# Mutating a minibinder against a Dictyostelia A/B barrel protein

The starting design was a helical minibinder of 65 residues that could not be placed on its target with any confidence. That target was a stress-response A/B barrel domain-containing protein from Dictyostelia, and the sequence used may cover just one domain.

Starting design: SEEEFYERLLARVRRILAELAAGGGLSAEQRQEHLDTIESFQKWMEKAAKEDPRIAEEARRMLAQ

Target: MSEQSLEHILFMQIKEDTSDTDIKRLTDCMEELKQLPGVLNISFGRNFSDRSGGYNWGYRVLFEKKSDLDFYGPHPIHEKLKAILNEVKSGPPLVCDYLVPKFPFNKY

Structure prediction before any mutation:
Amino acid sequence: MSEQSLEHILFMQIKEDTSDTDIKRLTDCMEELKQLPGVLNISFGRNFSDRSGGYNWGYRVLFEKKSDLDFYGPHPIHEKLKAILNEVKSGPPLVCDYLVPKFPFNKY
Amino acid sequence: SEEEFYERLLARVRRILAELAAGGGLSAEQRQEHLDTIESFQKWMEKAAKEDPRIAEEARRMLAQ
């Protein structure tokens, strides 16, 4: 199969004093975003690497195909997520977008 | 709003369908990108039918053209 999926990865800078309540606001939005068509998985977690560069959270969305990002991006729940992130961020994120082969369902 | 999201989505698909119908001017890659977008749109219309049947009806009419 020649179709490709999209890895949409962000390294985030979130204020260290961000409350557990505000983190839950973020993860509640992410749980809703998991239900959108074309979203295969979302993960969000604390970056514990000693090579983090100050990026203390990781965020990853795997899309079935590249065009699914175009529907995710302007979606109102995604806009809500961005608004909460703007409240708690301590600096801009790094964004890493790249295409991968779809997971082969049959190995020859 | 969700209604504005779907209205913009429908407008985008109308432009894509018009480009596909015009023929001749699209590379194979461009044509495939448009077809992929239409497939994603169909998944979104299945979701919309559960939430707002009016939007799903408009989408169904447009795709039947």

All structures and outcomes were computed rather than measured, with changes in predicted binding taken from how a structure prediction model scored each variant's interface.

## Round 1: F41Y and W44K

F41Y added a hydroxyl to one ring in the binder's second helix, and W44K replaced another with a flexible, positive side chain. Neither Phe41 nor Trp44 had contacts that could be assigned.

The pair was inferior by the score, and the starting design remained the current lead. The variant also lacked a reliable placement, leaving no structural explanation.

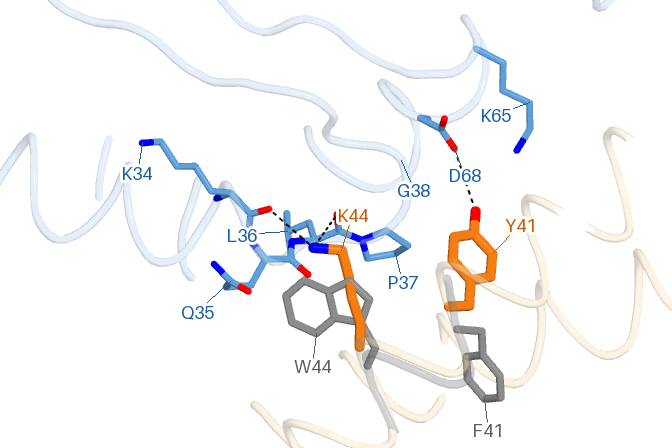
W44K and F41Y near target Pro37, Lys65 and Asp68, with the old binder laid onto the new pose, old side chains in gray, new ones in orange and target residues in blue. Dashes in these pictures mark polar contacts in a single prediction; a bond that most other predictions lack is treated as absent in the text.

## Round 2: R8E and L9P

In the first helix, R8E reversed a charge and L9P exchanged leucine for proline. The partners of Arg8 and Leu9, if any, were unknown.

The calculation disfavored the variant, which was dropped. Its pose stayed uncertain. Proline may have disturbed the helix, but its effect could not be separated from the charge reversal.

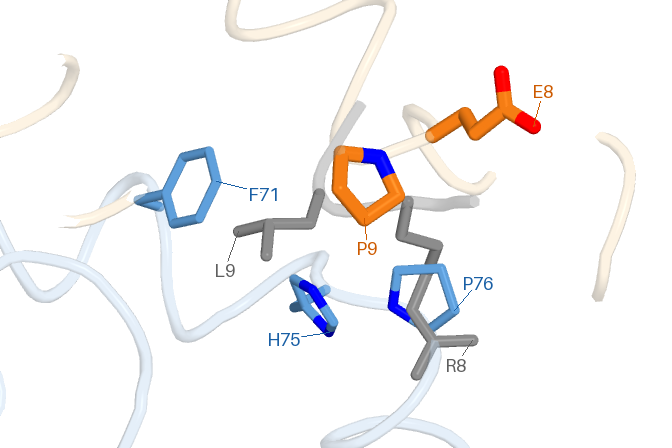
L9P and R8E near target Phe71, His75 and Pro76, with the old binder laid onto the new pose.

## Round 3: F5Y and K47V

F5Y gave a first-helix ring a hydroxyl, while K47V put a short, nonpolar side chain in the second helix. Neither old residue had dependable contacts.

This variant was superior by the score and became the current lead. The binder now had a defined pose: Tyr5 hydrogen-bonded to the backbone of target Phe71 and lay against Pro74, His75 and Pro76, while Val47 rested on target Pro37. Phenylalanine cannot make that hydrogen bond, so the hydroxyl may have helped anchor the binder, although either mutation could have driven the gain.

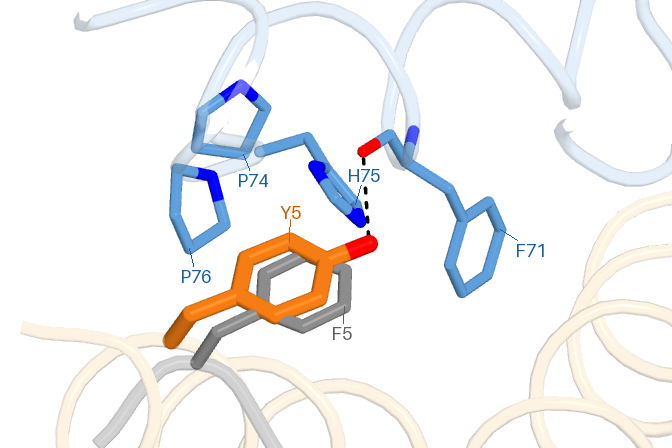
F5Y beside target Phe71, Pro74, His75 and Pro76.

## Round 4: S40T

S40T added a methyl group in the second helix, where Ser40 had hydrogen-bonded to target Ser67 and Asp68 and packed against Ser67 and Phe71.

The calculation favored threonine, and it was kept. Thr40 hydrogen-bonded to target Lys65 and Ser67 and packed against Ser67, Asp68 and Phe71. The backbone of binder Asp36 switched its hydrogen bond from target Ser67 to Lys65. Binder Glu2 lost contact with target Pro76, and Trp44 lost a hydrogen bond to the target's Pro37 backbone. The methyl probably filled the site better while preserving a useful hydroxyl.

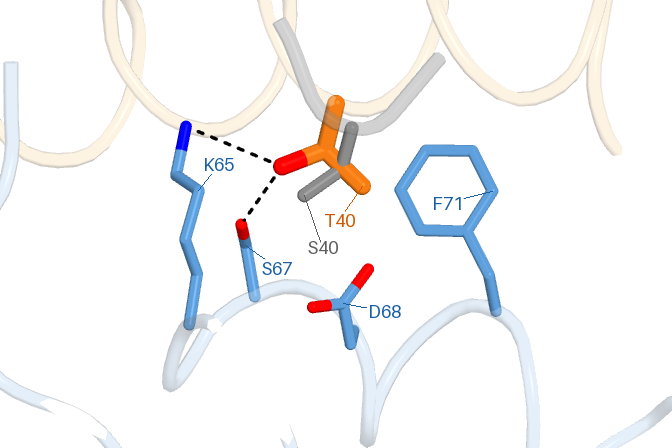
S40T among target Lys65, Ser67, Asp68 and Phe71.

## Round 5: Y5Q and K43F

Y5Q replaced the tyrosine that had bonded to target Phe71 and covered Pro74, His75 and Pro76. K43F replaced a second-helix lysine that had touched target Pro37 and formed salt bridges with Glu64 and Asp68.

By the score, the result was far inferior, and it was discarded. The binder could no longer be placed reliably. Removing ring packing on one helix and charge pairing on the other may have cost two footholds at once.

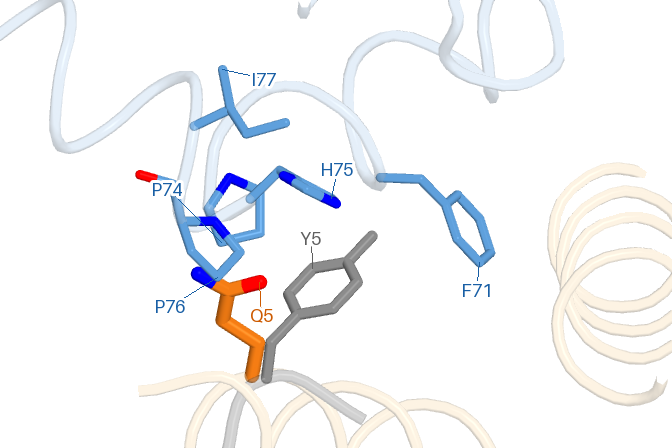
Y5Q near target Phe71, Pro74, His75 and Pro76, with the variant laid onto the earlier design's pose.

## Round 6: K43R and D52F

K43R kept the positive charge where Lys43 had met target Pro37, Glu64 and Asp68. D52F changed a binder loop residue with no consistent target contact.

The combination was favored by the calculation, and both mutations were carried forward. Arg43 formed a salt bridge with target Asp68, while Phe52 found no lasting partner. These contacts did not explain the gain, and neither mutation could be credited alone.

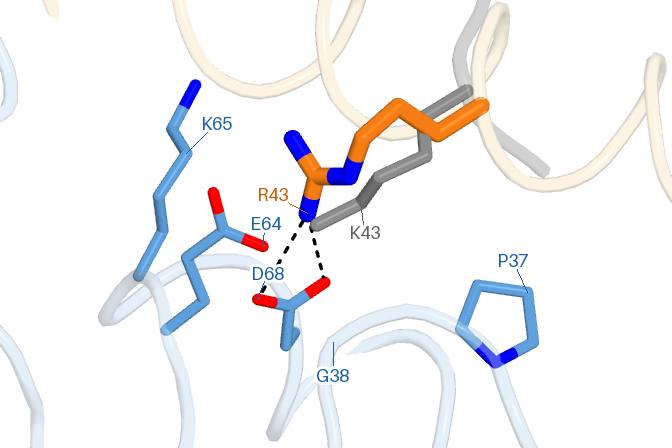
K43R near target Pro37, Glu64 and Asp68.

## Round 7: T40Y

T40Y introduced an aromatic ring where Thr40 had hydrogen-bonded to target Ser67 and packed against Ser67, Asp68 and Phe71.

Tyrosine proved inferior by the score, so Thr40 stayed. Tyr40 touched target Pro37 and Phe71 but made no bond to Ser67. Binder Phe41 and Trp44 both lost target Phe71, and Trp44 also lost Leu36. The ring seemed to crowd out its neighbors, and new contacts from binder Tyr6 to target His75 and binder Asp36 to target Ser67 apparently did not compensate.

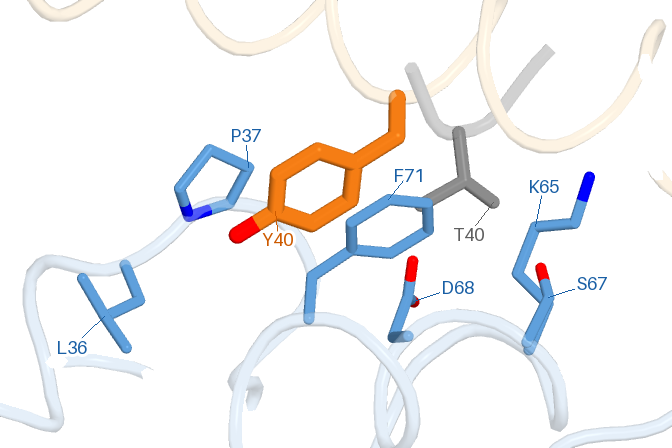
T40Y among target Leu36, Pro37, Ser67, Asp68 and Phe71.

## Round 8: E2D

E2D shortened an acidic side chain at the start of the first helix, where Glu2 had leaned on target His75.

The calculation disfavored the change, and the current lead stood. Asp2 only grazed target Pro76. With the charge unchanged, the likely cost was the reach needed to meet His75.

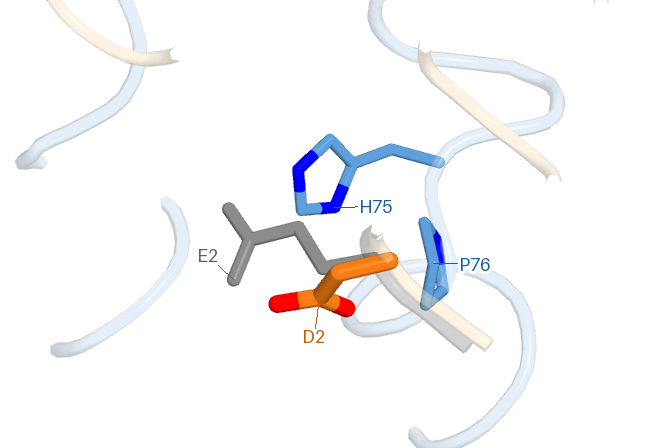
E2D beside target His75 and Pro76.

## Round 9: E2L and T40S

E2L made the binder residue against target His75 nonpolar. T40S removed the methyl from Thr40, which had contacted target Ser67, Asp68 and Phe71.

This pair was inferior by the score and was set aside. Leu2 lay on target Pro76, while Ser40 hydrogen-bonded to target Ser67 and Asp68 but packed only against Phe71. Binder Arg12 gained contact with target Asp70, and the Asp36 backbone bonded to target Ser67. Earlier rounds suggested that losing either the methyl or the His75 contact could have contributed.

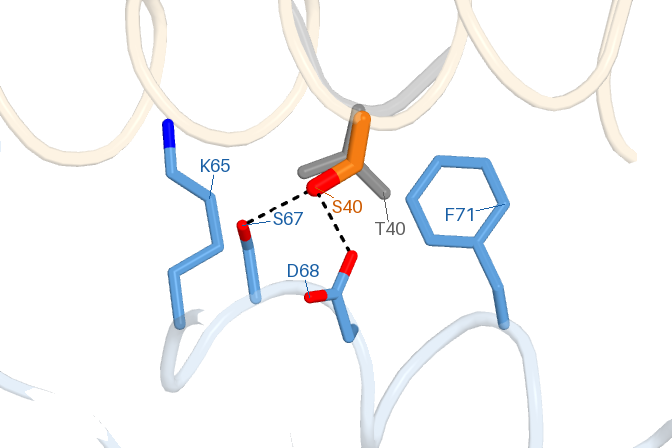
T40S among target Lys65, Ser67, Asp68 and Phe71.

## Round 10: V47K

V47K restored the original lysine where Val47 had rested on target Pro37.

The reversion was superior by the score and became the current lead. Lys47 still packed against Pro37, and binder Trp44 gained hydrogen bonds to target Asp68 and the Pro37 backbone. Lysine's hydrocarbon stem may have preserved the packing while letting Trp44, one turn away, settle better. In hindsight, this hinted that Tyr5 had mattered more in round 3, though the surrounding sequence had since changed.

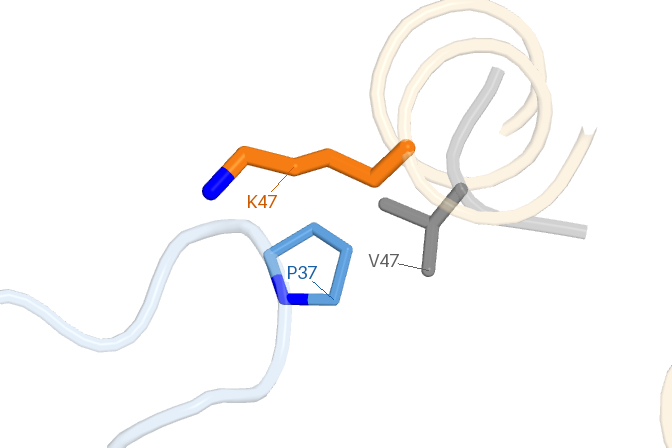
V47K beside target Pro37.

## Round 11: E2Y

E2Y put a ring in place of Glu2, which by now both touched and hydrogen-bonded to target His75.

Tyrosine was disfavored by the calculation and was not kept. Tyr2 spread across target His75 and Pro76 without the hydrogen bond, suggesting that broader packing was no substitute for glutamate's long, polar side chain.

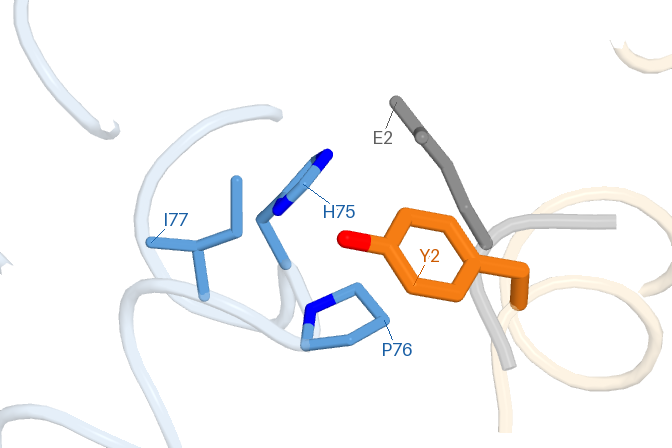
E2Y near target His75, Pro76 and Ile77.

## Round 12: R43V

R43V placed a small, nonpolar residue where Arg43 had formed salt bridges with target Glu64 and Asp68.

The two designs were about level by the score, and Arg43 was retained. Val43 packed against target Pro37. Binder Thr40 gained a hydrogen bond to target Lys65 but lost packing on Ser67 and Asp68, and binder Glu2 lost its bond to target His75. The salt bridges thus appeared replaceable, perhaps because the new contacts offset them.

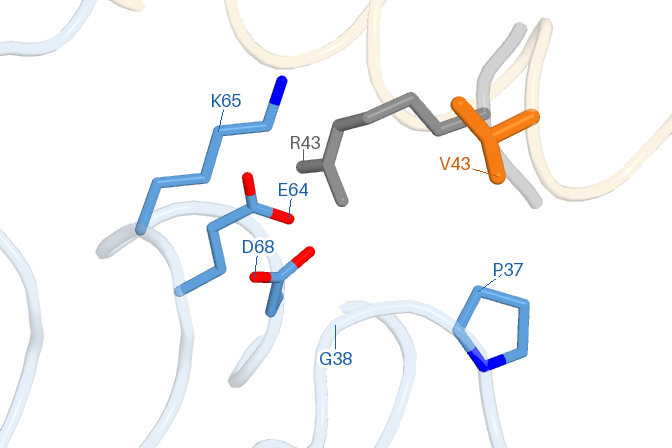
R43V near target Pro37, Glu64 and Asp68.

## Round 13: D36Q and K47I

In the second helix, D36Q neutralized Asp36, a salt-bridge partner of target Lys65, and K47I replaced the lysine lying on target Pro37.

The calculation strongly disfavored this variant, leaving the current lead unchanged. Ile47 kept the Pro37 contact, but Gln36 merely brushed target Met1, Ser2, Lys65 and Ser67. Binder Thr40 and Glu2 changed contacts just as in round 12, where the overall effect had been negligible. That made the lost salt bridge a plausible cause, although Ile47 could not be excluded.

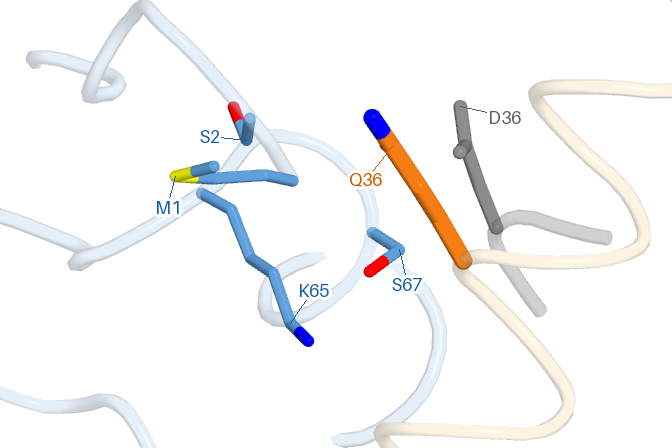
D36Q near target Met1, Ser2, Lys65 and Ser67.

## Round 14: D36L

D36L, made alone, exchanged the aspartate paired with target Lys65 for a nonpolar residue of similar shape.

Leucine was far inferior by the score, and Asp36 stayed. Leu36 made no persistent contact with the target. This single mutation gave the clearest sign that a negative charge facing Lys65 mattered to predicted binding.

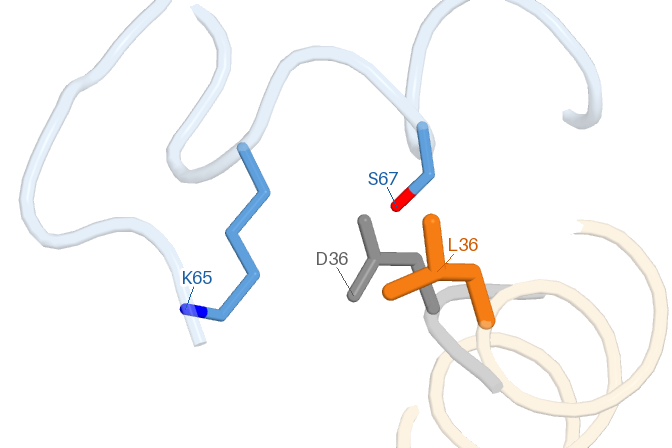
D36L near target Lys65 and Ser67.

## Round 15: E2D and R43K

E2D and R43K both conserved charge. Glu2 had touched and hydrogen-bonded to target His75, and Arg43 had paired with target Glu64 and Asp68.

Together they were heavily disfavored by the calculation, and neither was adopted. Asp2 left His75 and only skimmed target Pro76. Lys43 kept both salt bridges, and the backbone of binder Asp36 gained a bond to target Lys65. Losing His75 probably contributed, as in round 8, but the contacts did not account for the larger drop.

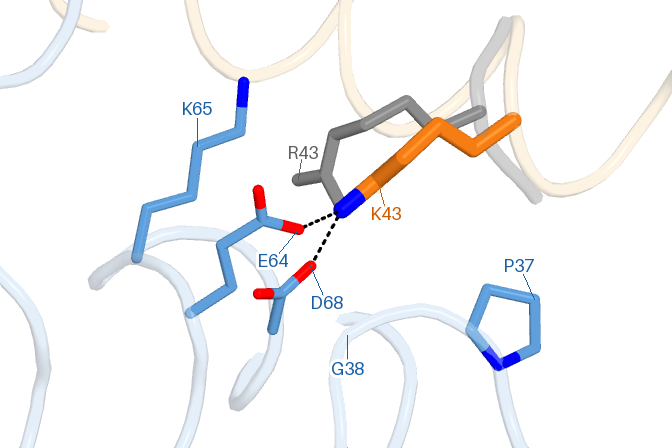
R43K near target Pro37, Glu64, Lys65 and Asp68.

## Round 16: T40M and R43Q

T40M put a longer, nonpolar side chain where Thr40 had met target Ser67, Asp68 and Phe71. R43Q neutralized the binder's partner for target Glu64 and Asp68.

The variant was inferior by a wide margin in the score and was dropped. No trustworthy pose remained. Since valine had been tolerated at position 43, charge loss alone seemed an insufficient explanation. Methionine's bulk and missing hydroxyl may have mattered, but neither mutation was tested alone.

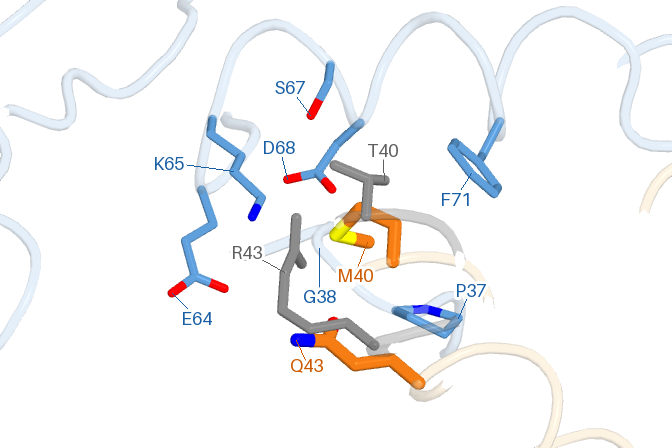
T40M and R43Q with target Glu64, Ser67, Asp68 and Phe71.

## The final design

The best design came from round 10 and was far superior to the start by the score. It carried F5Y, S40T, K43R and D52F, and its interface was predicted with confidence.

Final design: SEEEYYERLLARVRRILAELAAGGGLSAEQRQEHLDTIETFQRWMEKAAKEFPRIAEEARRMLAQ

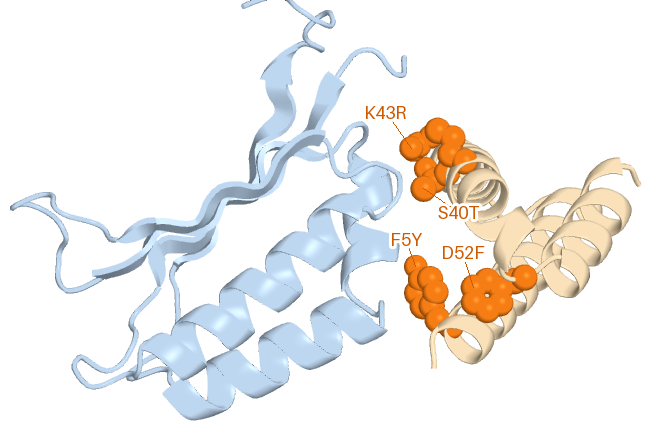
The whole final complex, with the target in pale blue, the binder in pale orange and side chains that differ from the start as orange spheres.

## What this target wants from a binder

The predictions favored a nonpolar center with polar contacts around it. Binder Leu9, Thr37, Thr40, Phe41 and Trp44 gathered on target Phe71. Trp44 also packed against target Leu36, Pro37 and Tyr72 and hydrogen-bonded to Asp68 and the Pro37 backbone.

On the second helix, the clearest preferences were for aspartate at 36, which joined binder Glu39 in pairing with target Lys65, and threonine at 40, which offered both a hydroxyl for target Ser67 and compact packing. Lysine was favored over valine at 47. Position 43 was more permissive, accepting either arginine facing the target's acids or valine against its Pro37.

On the first helix, the predictions favored glutamate at 2, long enough to hydrogen-bond to target His75. Tyrosine at 5 combined ring packing with a bond to the target backbone, though it was never tested alone.

The calculations argued against removing the charge at 36, placing a bulky residue at 40, and shortening Glu2 or trading it for a ring. Even mutations that conserved charge could weaken predicted binding, so reach and shape appeared to matter as well.